A surface rich in charged side chains poses a particular problem for a binder: polar groups that lose their water need new partners, and much of the available nonpolar surface lies between charges. The site considered here, on a response regulator transcription factor from Solirubrobacterales, is of this kind, with arginines, carboxylates and histidines interspersed with small aliphatic residues. All structures and binding outcomes described are computed predictions, and none comes from an experiment.

The target sequence, which may represent one domain of the protein, is: MATRILIVEDDPDLRDAMSAALTADGHVVDACGSGSSALEALAEGAHRLVLLDVGLGAGLDGIEVCRRLRRADDDAYIMMITARGGEPDIVLALEAGADDYVTKPVGVTELRSRVRAALRRLGPSPAVAGSPSRTTGRPETLEHAGLSLDPTRRTAEVDGIVLELTRSEFAVLEELLRAGGAVRSRMELTRAIYGDDAYRDPRNVDVHLHHLRQKLDEAGGDPAWLVTVRGAGYRLGR

The starting design is an 80-residue minibinder: MRKKIKKEIKEIIKKESKEYNPNSEVAIDILVTEFLEFKYEGEKMTQEDIEDILKEWNIPGKGGVGYLAQKILELFEKYS

Modelled complex:
């Protein structure tokens, strides 16, 4: 099954290596070396997954590319990749709307595994499936106070005002709603976001929660609906 | 209230921490959220609660994390 992937990496040797690995798995891979060329490619293509280096040399960096995509309501899965995983870079990437953040060196096997997990979360490509991609038969909208989430349509609203969530933010919110007020640990939420057991810094969940709280506040909802349970995780509250 | 407390914590961290960075923004959000939850439950955050958050998010105090946490606790007591 072919999926259109964009690689944004200014090191041509690394760009070629990543392209070769993912092409060998049968994906359609576009690659570019700058932030501005990445924005051009994304405007013209229907890329479902973006592998985005944080450090892109001169011009737009990867974090700014990510921000611009999310402002344009692009729902591609964005995996940020950098030579070093400094803590400010992780926070900046996730606050910009990235779905995942990984540090170099990421071996070819790990890269392929993470791409596979991300594509499972995305579901079948519309171009390959040939039919409207719907989860026909999924029963219900999830609700809490004024918050409404439709997993079938992948929409979220507060009192009719649309929340513009990344896929990871959506996954966290969905898991908390399905838990019905039960506590979910950072590990449980990580599994809900990424769909695999690969190690990720548990603070990734905290950043997604922080971003969700900001979006709830902006839409007229209540950030306190997302309750931190110290030492245990998160739950929906009043 | 939330926005006002966030602004005041931000100023404390800028003054009393070695640096202000994106970790600081997340830590502030967590601190305010937990303070408001403690207040709603009729409970008080301790200095240790605040220190734990600061340490997890690598927010270094110029005079140590304990001093920074104490300044934040003093702010929270004002709003209790």
């Amino acid at each position: 099954m072919a999926t259109r992937i964009l690689i944004v990496e200014d090191d041509p040797d690394l760009r070629d290596a990543m392209s070769a690995a993912l092409t060998a798995d049968g994906h359609v891979v576009d690659a570019c070396g700058s932030g501005s060329s990445a924005l051009e490619a994304l405007a013209e293509g229907a890329h479902r997954l973006v592998l985005l280096d944080v450090g892109l040399g001169a011009g737009l960096d990867g974090i700014e590319v990510c921000r611009r995509l999310r402002r344009a309501d692009d729902d591609a899965y964005i995996m940020m990749i950098t030579a070093r995983g400094g803590e400010p870079d992780i926070v900046l990437a996730l606050e910009a709307g990235a779905d995942d953040y990984v540090t170099k060196p990421v071996g070819v096997t790990e890269l392929r595994s993470r791409v596979r997990a991300a594509l499972r979360r995305l579901g079948p490509s519309p171009a390959v499936a040939g039919s409207p991609s719907r989860t026909t038969g999924r029963p219900e909208t999830l609700e809490h106070a004024g918050l409404s989430l439709d997993p079938t349509r992948r929409t979220a609203e507060v009192d009719g005002i649309v929340l513009e969530l990344t896929r990871s933010e959506f996954a966290v919110l969905e898991e908390l709603l399905r838990a019905g007020g039960a506590v979910r640990s950072r590990m449980e939420l990580t599994r809900a976001i990424y769909g695999d057991d690969a190690y990720r810094d548990p603070r990734n969940v905290d950043v997604h929660l922080h971003h969700l709280r900001q979006k709830l506040d902006e839409a007229g909802g209540d950030p306190a609906w997302l309750v931190t349970v110290r030492g245990a995780g998160y739950r929906l509250g009043r | 209230m939330r926005k006002k407390i966030k602004k005041e914590i931000k100023e404390i961290i800028k003054k009393e921490s070695k640096e202000y960075n994106p970790n600081s923004e997340v830590a502030i959000d967590i601190l305010v959220t937990e303070f408001l939850e403690f207040k709603y439950e009729g409970e008080k955050m301790t200095q240790e609660d605040i220190e734990d958050i600061l340490k997890e998010w690598n927010i270094p105090g110029k005079g140590g994390v304990g001093y920074l946490a104490q300044k934040i606790l003093e702010l929270f007591e004002k709003y209790s």

The binder meets the target mainly through its second and third helices. Each mutant is compared with the parent sequence, meaning the best design up to that point, and a substitution is carried forward only if it improves on that parent.

Under W57Q, predicted affinity for the target goes down. In the parent, Trp57 of the third helix rests against the target's Arg203, Asp206 and Val207, whereas the mutant has no reliably modelled binding position. Glutamine probably cannot replace the broad surface that the indole lays over these residues.

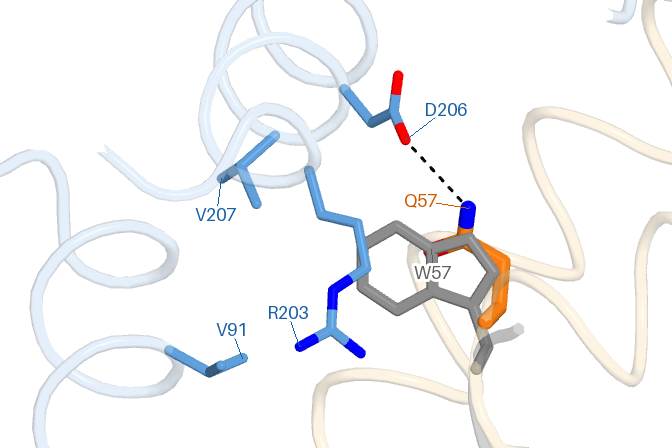
W57Q beside target Val91, Arg203, Asp206 and Val207, with the old side chain in gray, the new one in orange and target residues in blue. Only one of the repeated predictions is pictured each time, with dashes for its possible hydrogen bonds; the discussion ignores those that don't recur across predictions.

The binder bearing R2I is predicted to engage the target about as tightly as the parent sequence does. Arg2, in the first helix, lies against target Pro223 and near the like charge of target Arg213. Isoleucine removes that charge but only grazes target Ala224, while binder Thr33 gains a hydrogen bond to target Thr228. Gains and losses may cancel, and Arg2 stays.

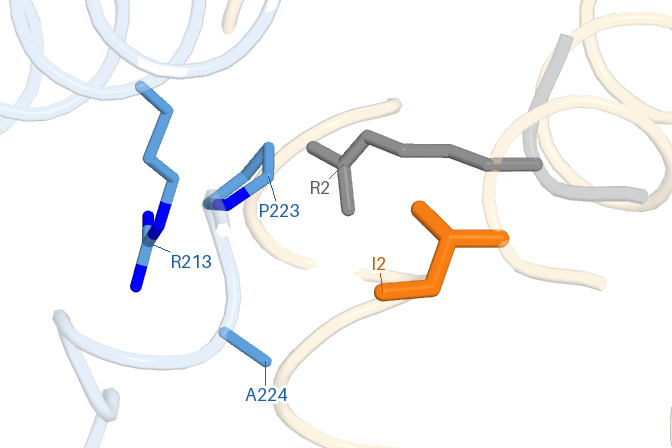
R2I with target Arg213, Pro223 and Ala224.

E25L renders the binder less potent in the predictions. Glu25, in the second helix, makes only glancing contact with target His210, yet with leucine there the complex becomes uncertain. So slight a contact does not explain the loss.

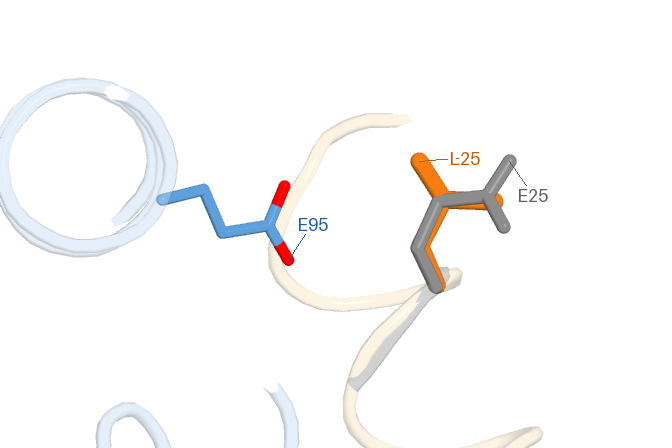
E25L laid onto the parent's pose, with target Glu95.

The R2K mutant is predicted to show weaker binding than the parent sequence. Lysine keeps the positive charge that sits near target Arg213, and the binder can no longer be placed with confidence. It may retain the repulsion while fitting target Pro223 less well than arginine.

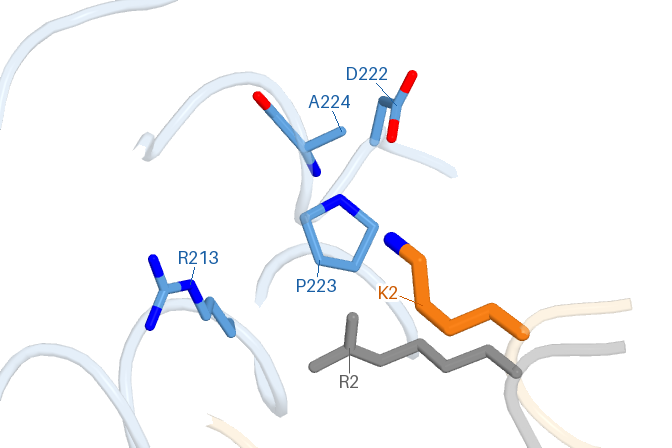
R2K with target Arg213, Asp222, Pro223 and Ala224.

Under R2M, computed affinity holds steady. Methionine trades arginine's contact with target Pro223 for one with Ala224. Binder Thr33 gains a hydrogen bond to target Thr228 and binder Phe38 settles against target Arg230, but the salt bridge from binder Asp52 to that arginine disappears. The exchange brings no clear benefit, and the parent is kept.

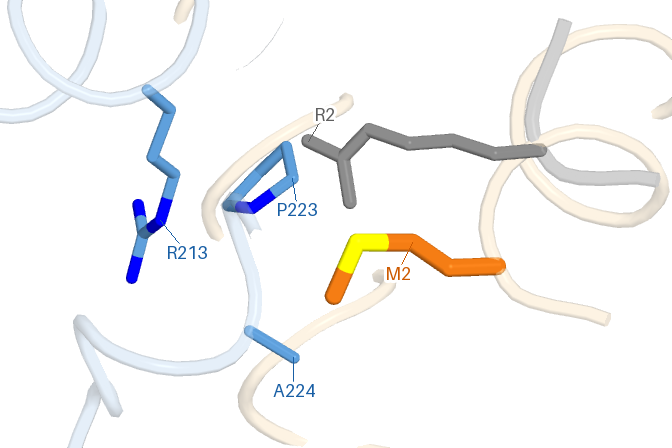
R2M near target Arg213, Pro223 and Ala224.

The binder bearing E56D is expected to engage the target less tightly than its parent. Glu56, in the third helix, forms a salt bridge with target Arg186 and both packing and a backbone hydrogen bond with target Arg203, despite the nearby like charge of target Asp206. The mutant has no dependable pose. Since the charge is conserved, the missing methylene and its reach are the likely cause.

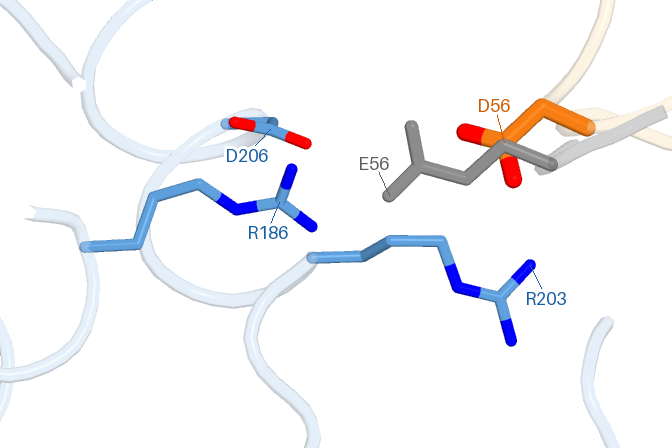
E56D with target Arg186, Arg203 and Asp206.

W57F is predicted to render the binder less potent. Tryptophan's contacts with target Arg203, Asp206 and Val207 give way to an uncertain arrangement, as they do with glutamine. An aromatic ring alone seems insufficient, which points to the size or shape of the indole.

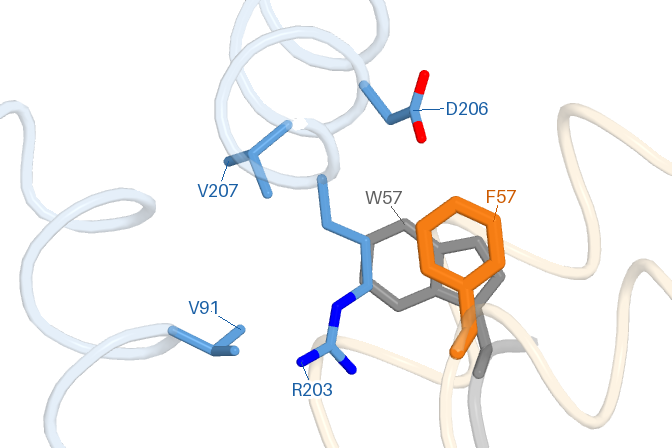
W57F with target Val91, Arg203, Asp206 and Val207.

The D29S mutant is expected to bind more weakly than the parent sequence. Asp29, in the second helix, lies against target His210 and pairs with the charge of target Arg213. Serine is neutral and cannot form that salt bridge, which may be why no well-defined complex emerges.

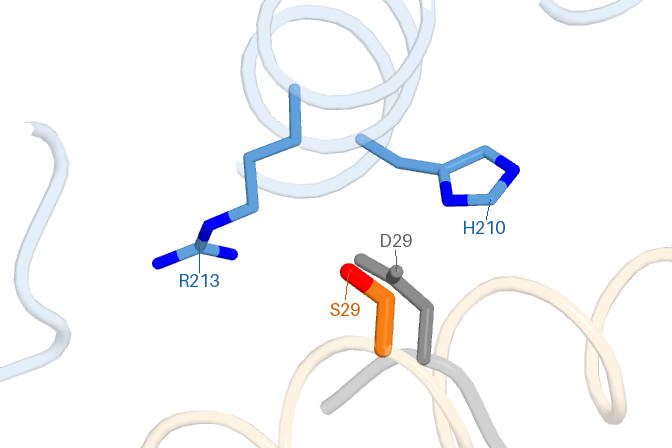
D29S with target His210 and Arg213.

Under D29Y, modelled affinity falls. Tyrosine also gives up the carboxylate facing target Arg213, and the binder's placement is again unresolved. That both a small and a large neutral residue fare poorly suggests that the compact acid itself is useful.

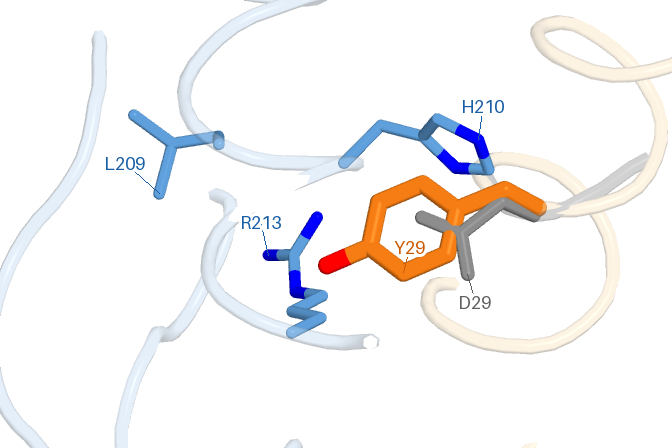
D29Y superimposed on the parent's pose, with target Leu209, His210 and Arg213.

The binder bearing T33S is predicted to engage the target more tightly than the parent sequence does. Thr33, in the second helix, simply leans on target Arg213, whereas serine hydrogen-bonds to that arginine and to target Thr228, including its backbone. Removing the methyl group plausibly lets the hydroxyl approach these partners. Although binder Asp52 loses its salt bridge to target Arg230, T33S is carried forward.

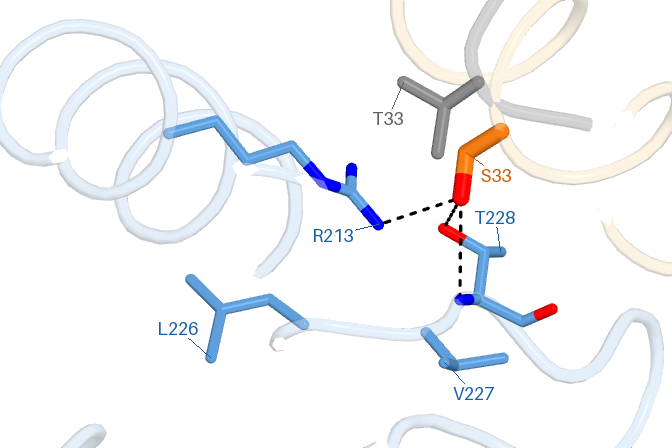
T33S with target Arg213, Leu226, Val227 and Thr228.

W57D renders this new parent far less potent, according to the predictions. The indole covering target Arg203, Asp206 and Val207 is replaced by a short acid, and no credible binding mode remains. Beyond the lost packing, repulsion from target Asp206 may contribute.

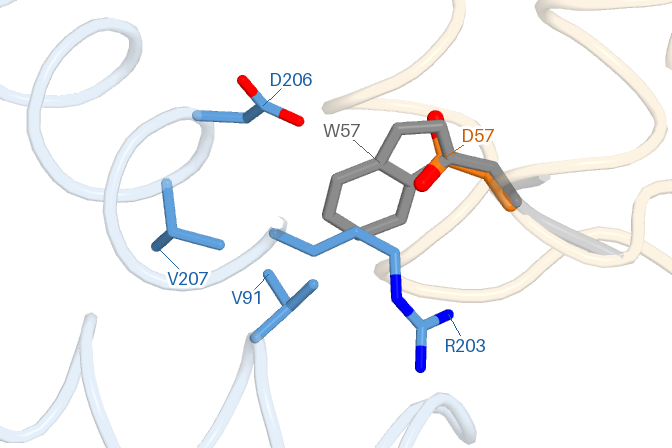
W57D laid onto the parent's pose, with target Val91, Arg203, Asp206 and Val207.

The L36E mutant is predicted to show stronger binding than the parent sequence. Leu36, in the second helix, has no consistent target contact, and glutamate only brushes target Ala224. Elsewhere, binder Pro22 shifts its contact from target Val91 to Glu95. An added negative charge might suit this arginine-rich site, but the contacts do not establish a cause. L36E joins T33S in the parent.

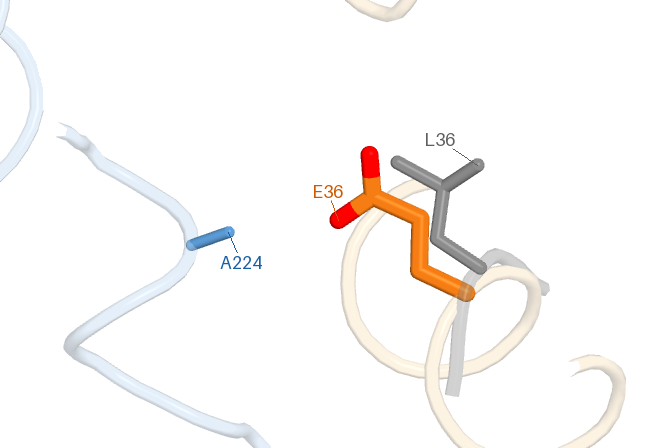
L36E with target Ala224.

Under P22F, predicted affinity rises sharply. Pro22, in the second helix, touches only Glu95 on the target, whereas phenylalanine reaches Val91, Glu95, Val207, His210 and His211. The ring appears to fill a recess between target helices, lined by valines and histidines that suit an aromatic group. This seemingly outweighs losing a salt bridge from binder Lys3 to target Asp217 and the packing of binder Asp29 against target His210. The parent sequence becomes P22F+T33S+L36E.

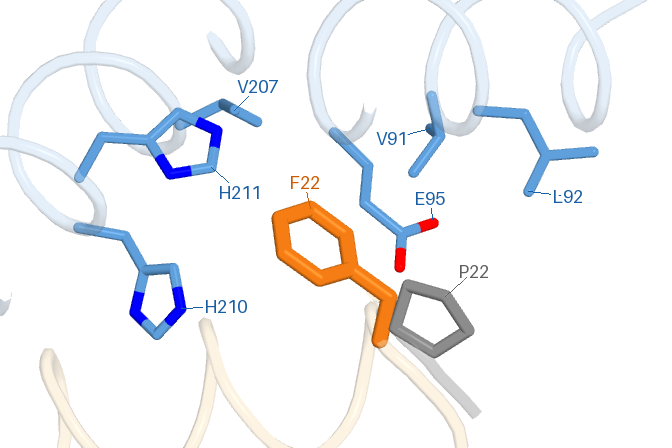
P22F with target Val91, Leu92, Glu95, Val207, His210 and His211.

The binder bearing the reversion S33T is computed to engage the target far less tightly than its parent. Serine's hydrogen bonds to target Arg213 and Thr228 are replaced by simple packing against Arg213 and Val227. Threonine can bond to target Thr228, as in the R2I and R2M mutants, but its branch probably hinders the fuller network that serine makes.

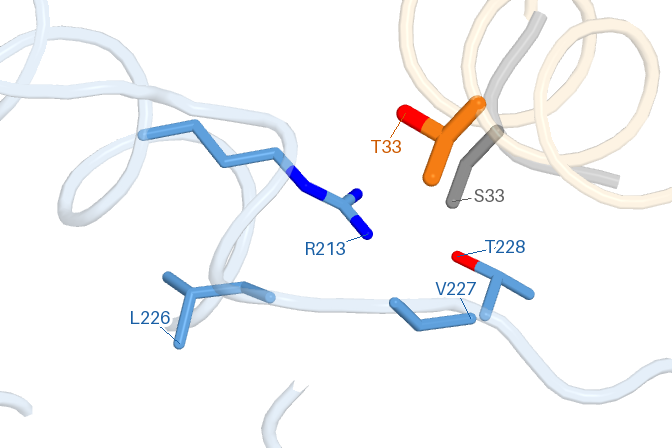
S33T with target Arg213, Leu226, Val227 and Thr228.

W57D, now made alongside Phe22 and Glu36, is predicted to render the binder far less potent. Once more the packing against target Arg203, Asp206 and Val207 gives way to an ill-defined complex. The aromatic contact at binder position 22 apparently cannot stand in for the tryptophan.

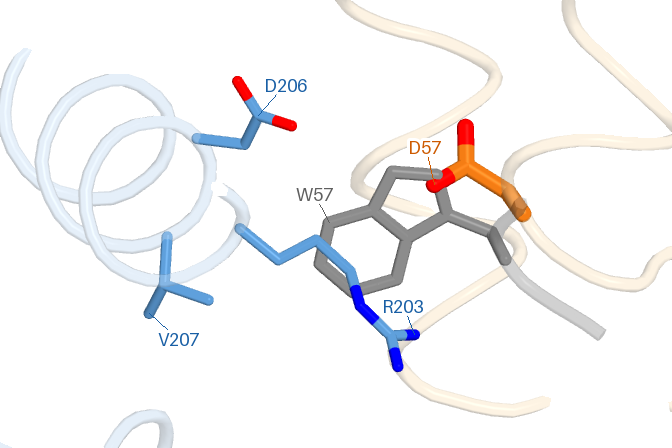
W57D with target Arg203, Asp206 and Val207.

The V26H mutant is expected to bind much more weakly than the parent sequence. Val26, one helical turn from binder Phe22, sits against target Asp206 and His210, and with histidine the binder finds no convincing position. A larger, more polar side chain is probably hard to accommodate where the two proteins approach closely.

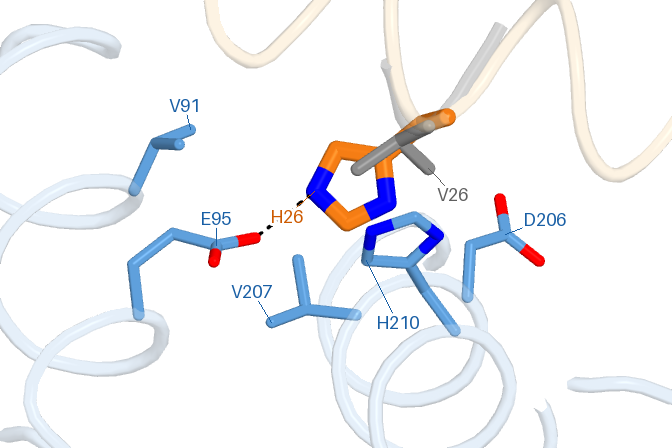
V26H with target Val91, Glu95, Asp206, Val207 and His210.

Under D52W, expected affinity goes down. In the current parent, Asp52 of the third helix again forms its salt bridge with target Arg230, while tryptophan makes no lasting target contact. Binder Tyr40 gains a hydrogen bond to target Arg238, apparently without compensating. Because T33S and R2M shed the same bridge without a net penalty, its loss may be only part of the explanation.

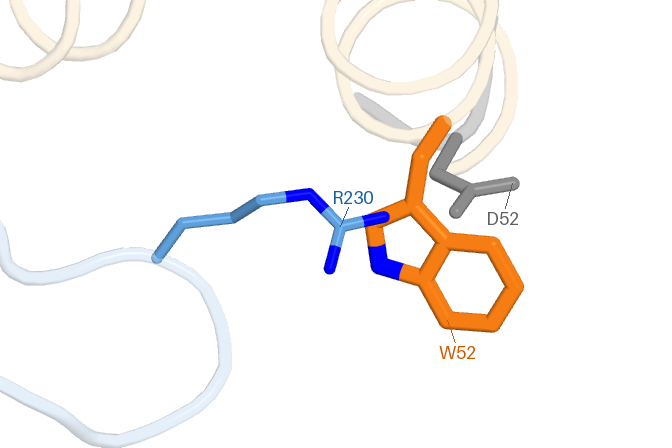
D52W with target Arg230.

The best design overall is P22F+T33S+L36E, which has a confidently modelled interface and is predicted to bind far better than the starting design.

Its sequence is: MRKKIKKEIKEIIKKESKEYNFNSEVAIDILVSEFEEFKYEGEKMTQEDIEDILKEWNIPGKGGVGYLAQKILELFEKYS

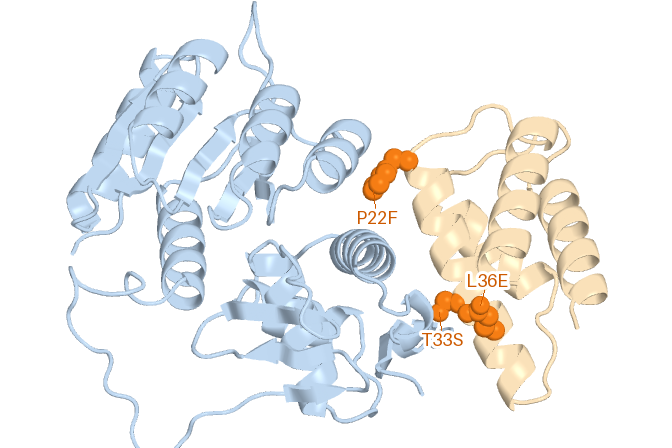
The whole final complex, with the target in pale blue, the binder in pale orange and the side chains that differ from the start as orange spheres.

The predictions thus favor a binder with two aromatic anchors: phenylalanine at position 22, among target Val91, Glu95, Val207, His210 and His211, and tryptophan at 57, across target Arg203, Asp206 and Val207. Along the second helix they favor compact side chains, with valine at 26, aspartate at 29, which hydrogen-bonds to target His210 in the final model, and serine at 33 for bonding to target Arg213 and Thr228.

Acidic residues complement the target's arginines. Binder Glu56 pairs with target Arg186, binder Asp49 and Asp52 with Arg230, and binder Glu37 with Arg235, although positions 37 and 49 are untested. Glutamate is also preferred to leucine at binder position 36, for unclear reasons, while position 2 accepts arginine, isoleucine or methionine more readily than lysine. The predictions argue against shrinking the binder's tryptophan or making it acidic, shortening Glu56, placing threonine at 33 or histidine at 26, and exchanging the acids at 25, 29 and 52 for the neutral residues examined.